# Nanobody substitutions at a helical site on a DUF732 protein

The site on this DUF732 domain-containing protein from Intrasporangiaceae posed a problem of mixed chemistry. Its helices and loops presented aromatic and aliphatic side chains beside charged groups and exposed backbone, so a binder had to cover nonpolar surface without leaving buried polar atoms unpaired. All structures and effects on binding described here were computed, and none was tested experimentally.

Target sequence: MALGAATALFALVTLSACSSTDEPSATTEQKQSADANAPQSASADRREQFLPLLRKYHDQLTWPPGRDVTPDEMWQGIAPNSGQVVLDDTAAQGEVGFRNLCAWALTAIDTVKAAKDTADVRKGLLQSQKLMPGGEAFSQAMADELVLDNIEKTQQFVAANKCDDSS

Starting nanobody (VHH): QVKLEESGGGLVQAGRSLRLSCAASEHLSSIFLVGWFRQAPGKERESVAVIYNGEISISYADSVKGRFTISRDNAKKTLYLQMNSLKPEDTAVYYCAAFDTRYVASFSWGQGTQVTVSS

In silico complex, binder last:
Amino acid sequence: MALGAATALFALVTLSACSSTDEPSATTEQKQSADANAPQSASADRREQFLPLLRKYHDQLTWPPGRDVTPDEMWQGIAPNSGQVVLDDTAAQGEVGFRNLCAWALTAIDTVKAAKDTADVRKGLLQSQKLMPGGEAFSQAMADELVLDNIEKTQQFVAANKCDDSS
Amino acid sequence: QVKLEESGGGLVQAGRSLRLSCAASEHLSSIFLVGWFRQAPGKERESVAVIYNGEISISYADSVKGRFTISRDNAKKTLYLQMNSLKPEDTAVYYCAAFDTRYVASFSWGQGTQVTVSS
């Protein structure tokens, strides 16, 4: 009789029952699901696909002498968390722009402490905004304070973002 | 990654006011940059109002200074944009954005809310 068809519906019901009790197991395994999106072989594949994007944007910016952060160095910092973020063109643009801004901010602090002219570092801070939509006002604020040899905002940026925190 | 959802857009007469809200999945004070951006048809996305380092510094686009005010409620994980004296030129899709530097330095964007200012 039609209870054979009800047997198929029992399979559907068991799926529903598992879902309805999902709260404890699904919640505790949410961390595992996020980690499952980043298997080890996928990590190597992500590097291979992302590194060219980092290089593309890296080459569009000017880097301060002695503080060029290479695409490989950027990847080393990203790799531990690479499976938790979408690594697309926009992510590469933002990462490169941010690392460039950090490099120029550190250089600006050195320049002011050495009582040297700030024109080049102000220019460097401003050109980083090419890759940081929304960062224009902040880059300008740092560049503006340097006209008066003030590094307060620049020091806050470096500290808050651990710009000098290399691995 | 921070998740963001805008609300409060709509059609409004020039000279009137509107308040946008952005619900975030995390406390806003722990994120380096949070702000509002807008994109008018056929134009590039531009910053409107930005908070840096949990209100250490706030910056506005020149076109909105004195009319728009950004604020946040960290307890509610909500970012606001109060838009006063609206002009037809303010017509755009408004986006909430966060630049989180704690993991991978990248922007997270909401899906946008339309603001249309009629003359």

Residues were numbered sequentially along each chain, without an antibody numbering scheme. Each design was made from and compared with the template, meaning the best sequence up to that point.

## Ser106→Val

In the nanobody's CDR3, Ser106 rested against target Ala91. With valine in its place, the modelled interface improved. Val106 lay against target Val85 instead, probably a better nonpolar pairing than a small hydroxyl side chain could offer. This design became the template.

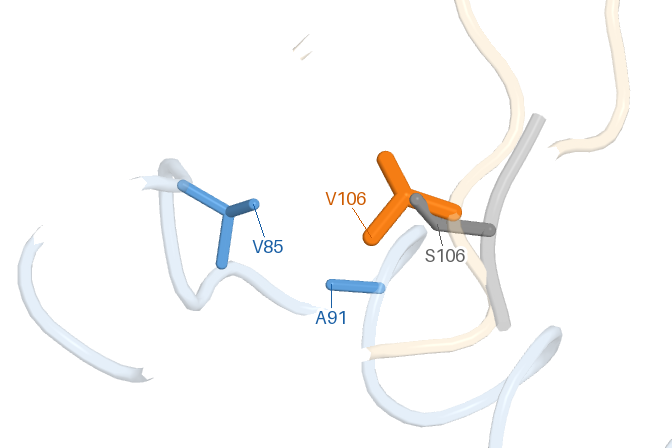
Ser106→Val near target Val85 and Ala91, with the old side chain gray, the new one orange and target residues blue. The close-ups each come from a single predicted structure, whose polar contacts are dashed; the text follows the consensus of the predictions, so the two can differ.

## Phe32→Leu/Phe99→Glu/Thr101→Pro

Phe32 in CDR1 touched target Phe138, Phe157 and Asn161. In CDR3, Phe99 covered target Gly94, Phe98 and Met132, while Thr101 met Phe98 and hydrogen-bonded to Asn161. The predicted effect was strongly negative, and the nanobody could no longer be placed reliably. Shrinking one aromatic residue and exchanging another for a charge may have disrupted the nonpolar core, although the proline could also have been responsible.

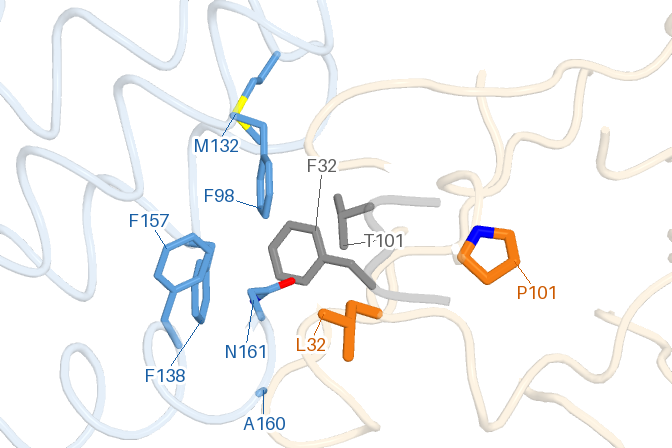
Phe32→Leu/Thr101→Pro overlaid on the template's pose, near target Phe98, Phe138, Phe157 and Asn161.

## Val104→Phe/Val106→Arg/Phe107→Asp

Within CDR3, Val104 contacted target Ile78 and Val85, Val106 also met Val85, and Phe107 lay on target Met132 and Pro133. This design underperformed severely in silico, leaving its binding mode unresolved. Crowding at position 104 or a carboxylate facing nonpolar residues might explain the loss, but neither was isolated.

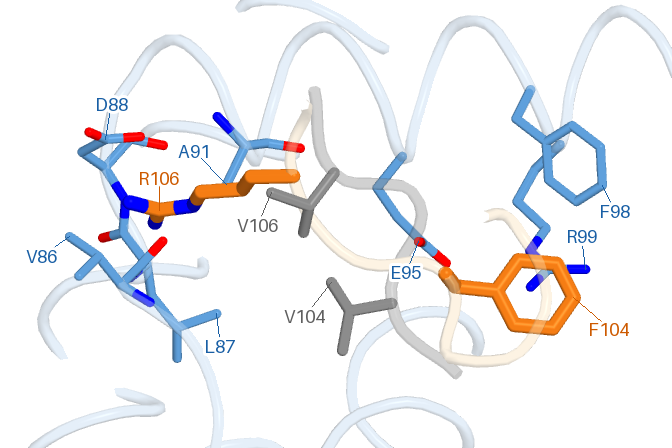
Val104→Phe/Val106→Arg superimposed on the template's pose, beside target Asp88, Ala91, Glu95 and Phe98.

## Thr101→Pro

The next design changed only Thr101, the partner of target Phe98 and Asn161. The modelled interface deteriorated sharply, and no dependable complex emerged. Proline lacks a hydroxyl and restricts the backbone, so this template may have relied on the hydrogen bond to Asn161 or on a loop shape that proline could not adopt.

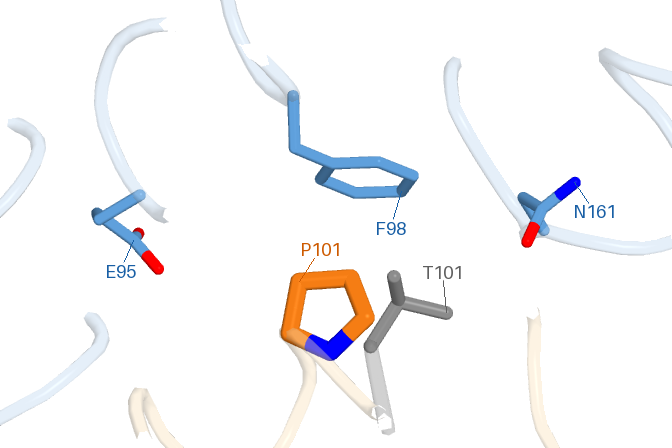
Thr101→Pro with target Glu95, Phe98 and Asn161.

## Phe32→Leu/Tyr52→Asn/Phe107→Leu

Phe32 and the CDR2 residue Tyr52 both leaned on target Phe138, while Phe107 covered target Met132 and Pro133. Replacing them had a large negative predicted effect, with no credible placement on the target. Each substitution removed a ring, and the combined loss of packing surface was a plausible cause.

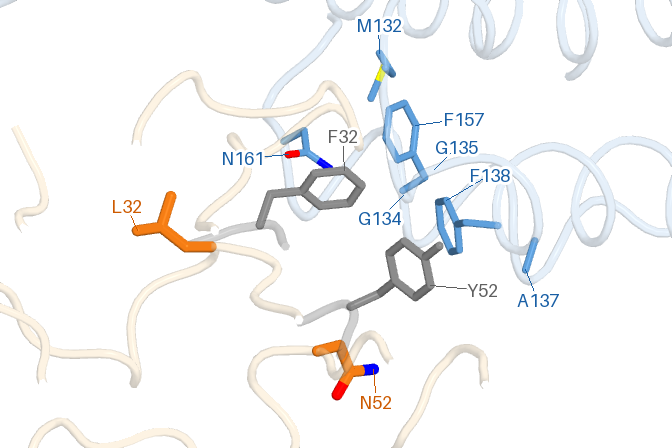
Phe32→Leu/Tyr52→Asn laid over the template's pose, near target Met132, Phe138 and Phe157.

## Phe32→Leu/Tyr103→Phe/Val104→Lys

Phe32 faced target Phe138, Phe157 and Asn161, Tyr103 in CDR3 touched target Asn81, and Val104 sat against target Ile78 and Val85. In silico, the design underperformed by a wide margin, and its contacts were too uncertain to interpret. Lysine probably suited those aliphatic neighbours poorly. Leu32 had again accompanied a loss, though never as the sole change.

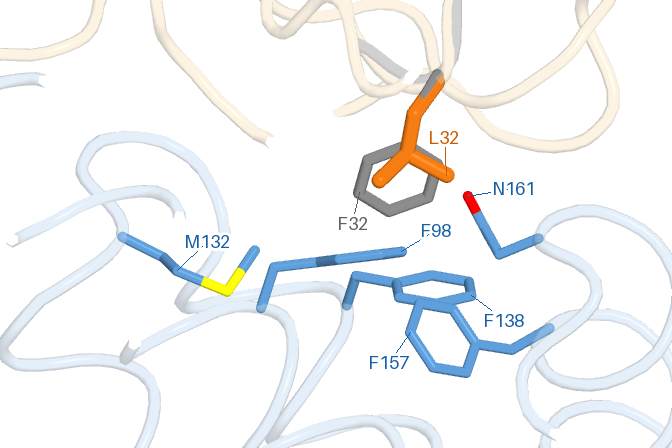
Phe32→Leu overlaid on the template's pose, among target Phe98, Phe138, Phe157 and Asn161.

## Tyr52→Asp/Val106→Arg/Phe107→Trp

In the template, which still carried only Ser106→Val, Tyr52 met target Phe138, Val106 met target Val85, and Phe107 met target Met132 and Pro133. The modelled interface improved greatly, and all three substitutions were carried forward.

The nanobody settled into a different position. Asp52 remained against target Phe138, Arg106 formed a salt bridge with target Asp88 while lying along Thr90 and Ala91, and Trp107 hydrogen-bonded to the backbone of target Pro133. Phe32 additionally reached target Phe98, Leu101 and Met132. Meanwhile, framework Phe37 left target Pro133 and Gly134, and Thr101 lost its bond to target Asn161.

New polar pairings and fuller burial of Phe32 probably outweighed these losses, although no single substitution could be credited. Arg106 had earlier appeared in an unfavourable design, suggesting that the accompanying changes mattered.

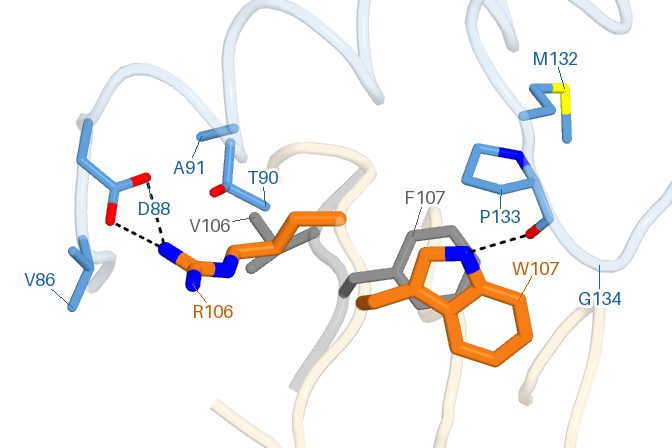
Val106→Arg/Phe107→Trp with target Asp88, Thr90, Ala91 and Pro133.

## Val104→Tyr/Ala105→Ser/Arg106→Glu

Val104 now touched target Val85, Leu87, Ala91 and Glu95. Ala105 rested on target Phe98 and hydrogen-bonded through its backbone to Glu95, while Arg106 paired with target Asp88. The predicted effect was heavily negative, and the bound arrangement became uncertain. Charge reversal at position 106 would be expected to repel the nearby acidic residues, and tyrosine may have been too large for position 104.

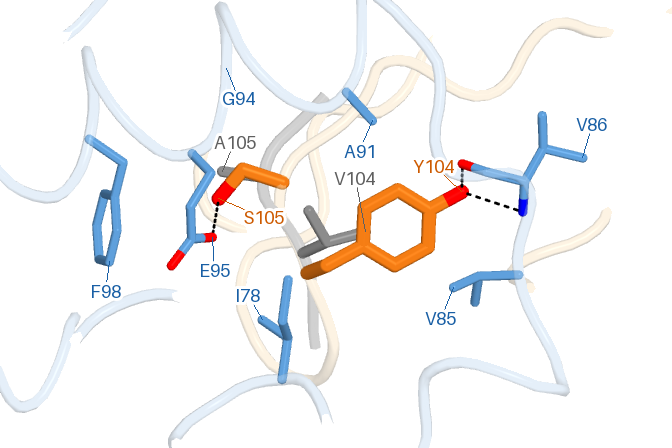
Val104→Tyr/Ala105→Ser beside target Ile78, Val85, Glu95 and Phe98.

## Ile31→Phe/Asn53→Ser/Thr101→Pro

Ile31 in CDR1 had no consistent partner, Asn53 in CDR2 hydrogen-bonded to target Asn161, and Thr101 touched target Phe98. This design outperformed the template in silico and replaced it.

Neither Phe31 nor Ser53 engaged the target persistently, but Pro101 fitted against Phe98 and Asn161. The nanobody moved again, bringing its Leu33, Phe37 and Ser57 onto target Gly135, Pro133 and Ala137, respectively. Tyr103 left target Asn81, and Val104 left target Leu87 and Ala91.

Proline, damaging on its own earlier, may have been tolerated because Thr101 no longer had a hydrogen bond to Asn161 to lose. The contacts did not reveal which substitution produced the gain.

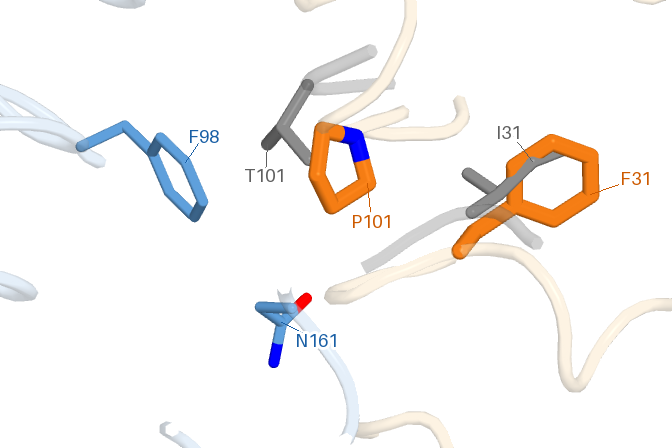
Thr101→Pro/Ile31→Phe, shown with target Phe98 and Asn161.

## Trp107→Ser

In the new template, Trp107 only grazed target Thr90, Gly94 and Pro133. With serine there, the modelled interface deteriorated severely and lacked a well-defined orientation. Such light contacts did not explain the result. The indole may have supported the conformation of CDR3 itself.

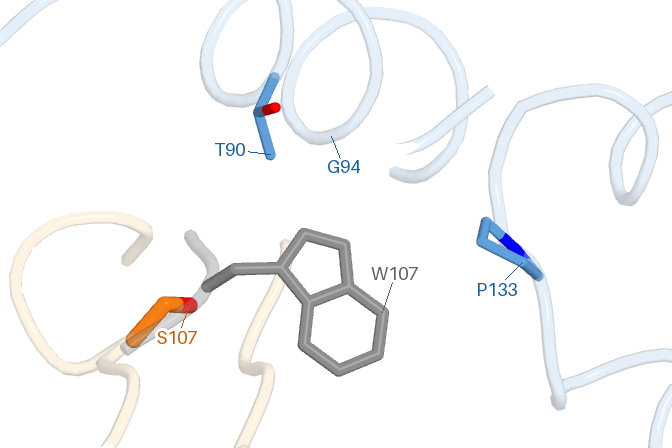
Trp107→Ser superimposed on the template's pose, near target Thr90, Gly94 and Pro133.

## Ser57→Ile/Ser59→Gln/Arg106→Leu

The CDR2 serines hydrogen-bonded to the target backbone, Ser57 at Phe138 and Ser59 at Gly134 and Ala137. Arg106 now lay along target Gly94 and Phe98, forming a salt bridge with Glu95 close to the like charge of Arg99. The design underperformed greatly in silico.

In a shifted complex, Ile57 touched target Ala137 and Phe138 without the hydrogen bond, Gln59 bonded to target Glu136 and Ala137, and Leu106 met target Val85 and Ala91. These contacts apparently failed to compensate for losses that included the salt bridge and the Ser57 bond.

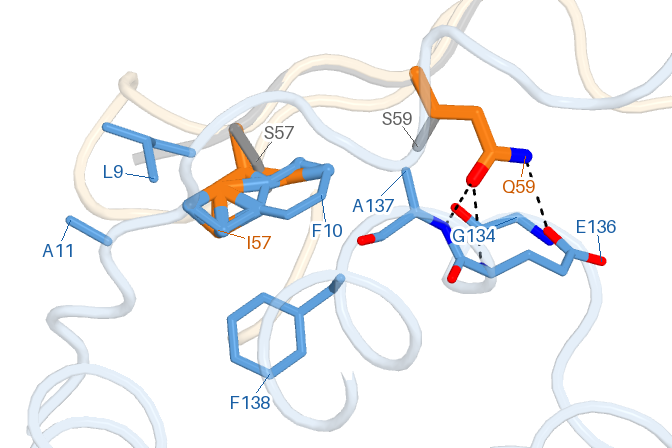
Ser59→Gln/Ser57→Ile near target Gly134, Glu136, Ala137 and Phe138, with the template overlaid on the new pose.

## Phe32→Tyr/Ile56→Glu/Trp107→Lys

Phe32 was surrounded by target Leu101, Met132, Phe138, Phe157 and Asn161. Ile56 in CDR2 touched target Phe138 and Lys153, and Trp107 brushed the surface around target Pro133. A strongly negative predicted effect followed, without a trustworthy bound structure. Burying a hydroxyl at position 32 may have been costly, as may replacing the other two nonpolar side chains with charges.

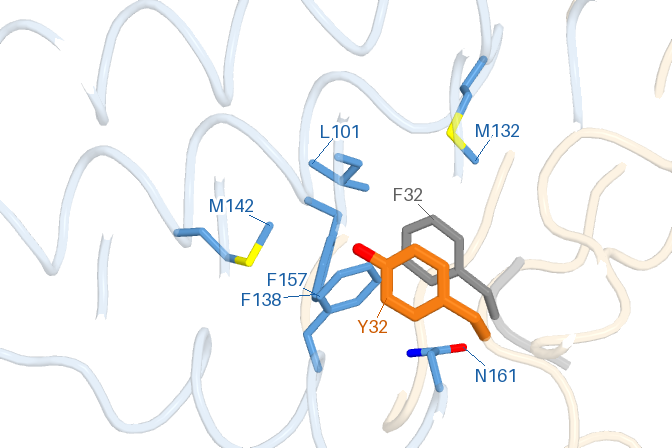
Phe32→Tyr laid over the template's pose, among target Leu101, Met132, Phe138 and Phe157.

## Val50→Pro/Ser59→Asn/Phe99→Ile

Val50 in CDR2 rested on target Gly134, Ser59 bonded to the backbone there and at Ala137, and Phe99 covered target Gly94, Phe98 and Met132. The modelled interface deteriorated substantially. As the nanobody shifted, Pro50 stayed on Gly134, Asn59 merely touched Ala137, and Ile99 made no lasting contact. The shorter, branched isoleucine probably could not span the space the ring had filled, and the missing backbone bonds may have added to the loss.

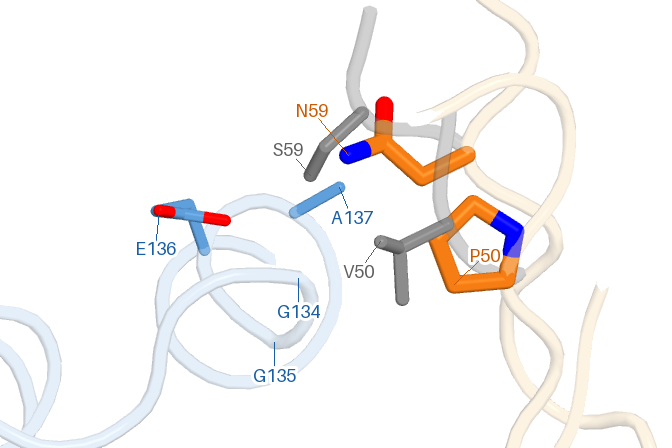
Ser59→Asn/Val50→Pro beside target Gly134, Gly135, Glu136 and Ala137.

## Val104→Leu

Val104 sat against target Ile78, Asn81 and Val85. Lengthening it to leucine gave a design that underperformed badly in silico. Leu104 reached target Phe50, Ile78, Val85, Ala91 and Glu95, but the nanobody was displaced. Its Leu33 and Phe37 left target Gly135 and Pro133, and Ser59 lost its bond to target Gly134. Broader local packing thus seemed to come at the expense of the fit elsewhere.

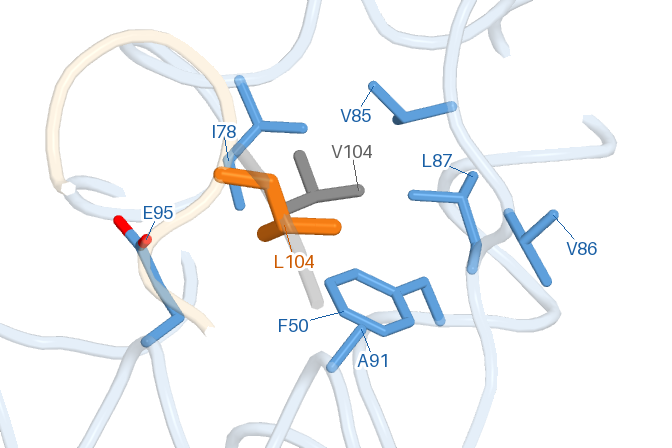
Val104→Leu near target Phe50, Ile78, Val85 and Glu95, with the template superimposed on the new pose.

## Leu33→Ile/Ser59→Asn/Phe99→Gln

Leu33 in CDR1 lay on target Gly135, Ser59 bonded to the neighbouring backbone, and Phe99 contacted target Gly94, Phe98 and Met132. The predicted effect was sharply negative, and no reliable geometry was obtained. A polar amide was probably a poor replacement for the ring. However, both designs that removed Phe99 also carried Asn59, so their effects could not be separated.

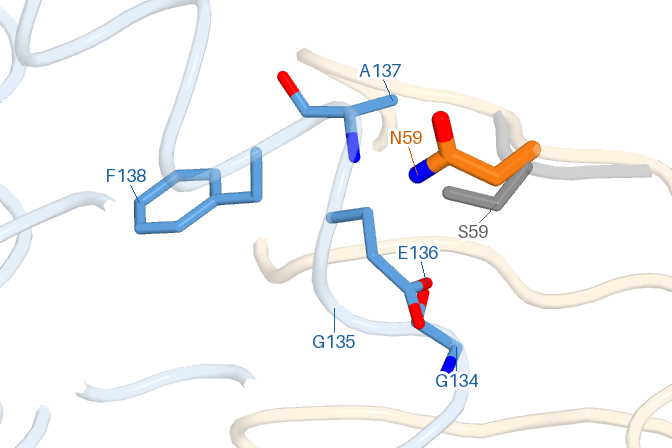
Ser59→Asn overlaid on the template's pose, beside target Gly134, Ala137 and Phe138.

## Asp52→Val/Ile56→Tyr/Tyr103→His

Asp52 and Ile56 adjoined target Phe138, Ile56 also reached target Lys153, and Tyr103 touched target Val85. The modelled interface deteriorated greatly. Val52 kept the Phe138 contact, but Tyr56 and His103 found no stable partners. In the altered orientation, Phe32 also withdrew from target Leu101 and Met132, suggesting that these changes had loosened the nonpolar core.

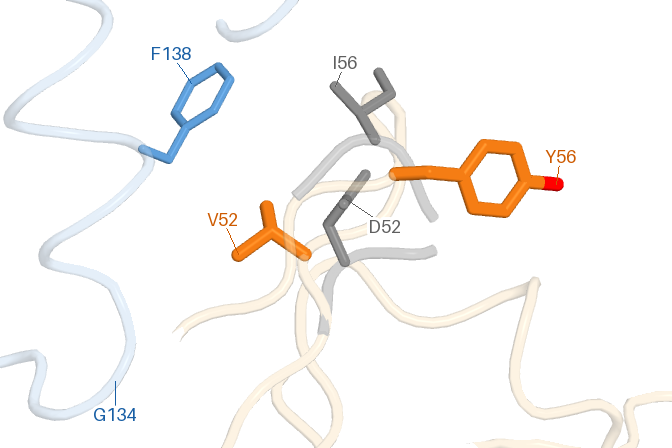
Ile56→Tyr/Asp52→Val near target Gly134 and Phe138, with the template laid over the new pose.

## Ile31→Phe/Tyr52→Asp/Asn53→Ser/Thr101→Pro/Ser106→Arg/Phe107→Trp

These accumulated substitutions defined the best design overall, which far outperformed the starting nanobody in silico and had a confidently predicted interface.

Final sequence: QVKLEESGGGLVQAGRSLRLSCAASEHLSSFFLVGWFRQAPGKERESVAVIDSGEISISYADSVKGRFTISRDNAKKTLYLQMNSLKPEDTAVYYCAAFDPRYVARWSWGQGTQVTVSS

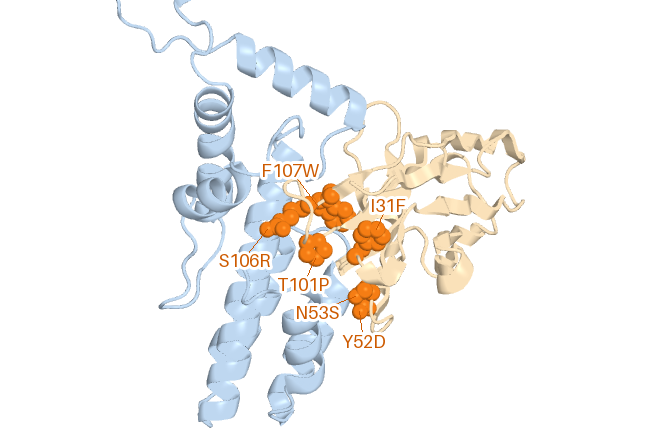
The final complex, with the target pale blue, the nanobody pale orange and side chains that differ from the start as orange spheres.

The predictions favoured an aromatic core, with binder Phe32 among target Leu101, Met132, Phe138 and Phe157, and binder Phe99 against target Gly94, Phe98 and Met132. Beside it, they favoured the small hydroxyl side chains of binder Ser57 and Ser59 for bonding to the target backbone, and nonpolar Leu33, Phe37, Val50 and Ile56 for covering the target stretch from Pro133 to Phe138.

Elsewhere in CDR3, the preferred combination was a compact valine at position 104, arginine at 106 within reach of a target carboxylate, and a large aromatic residue at 107. Proline suited position 101 only in the company of other substitutions. Single changes argued directly against lengthening Val104 or reducing Trp107 to serine. Combined changes argued more tentatively against smaller or more polar residues at positions 32 and 99, larger ones at 57 and 59, and a negative charge at 106.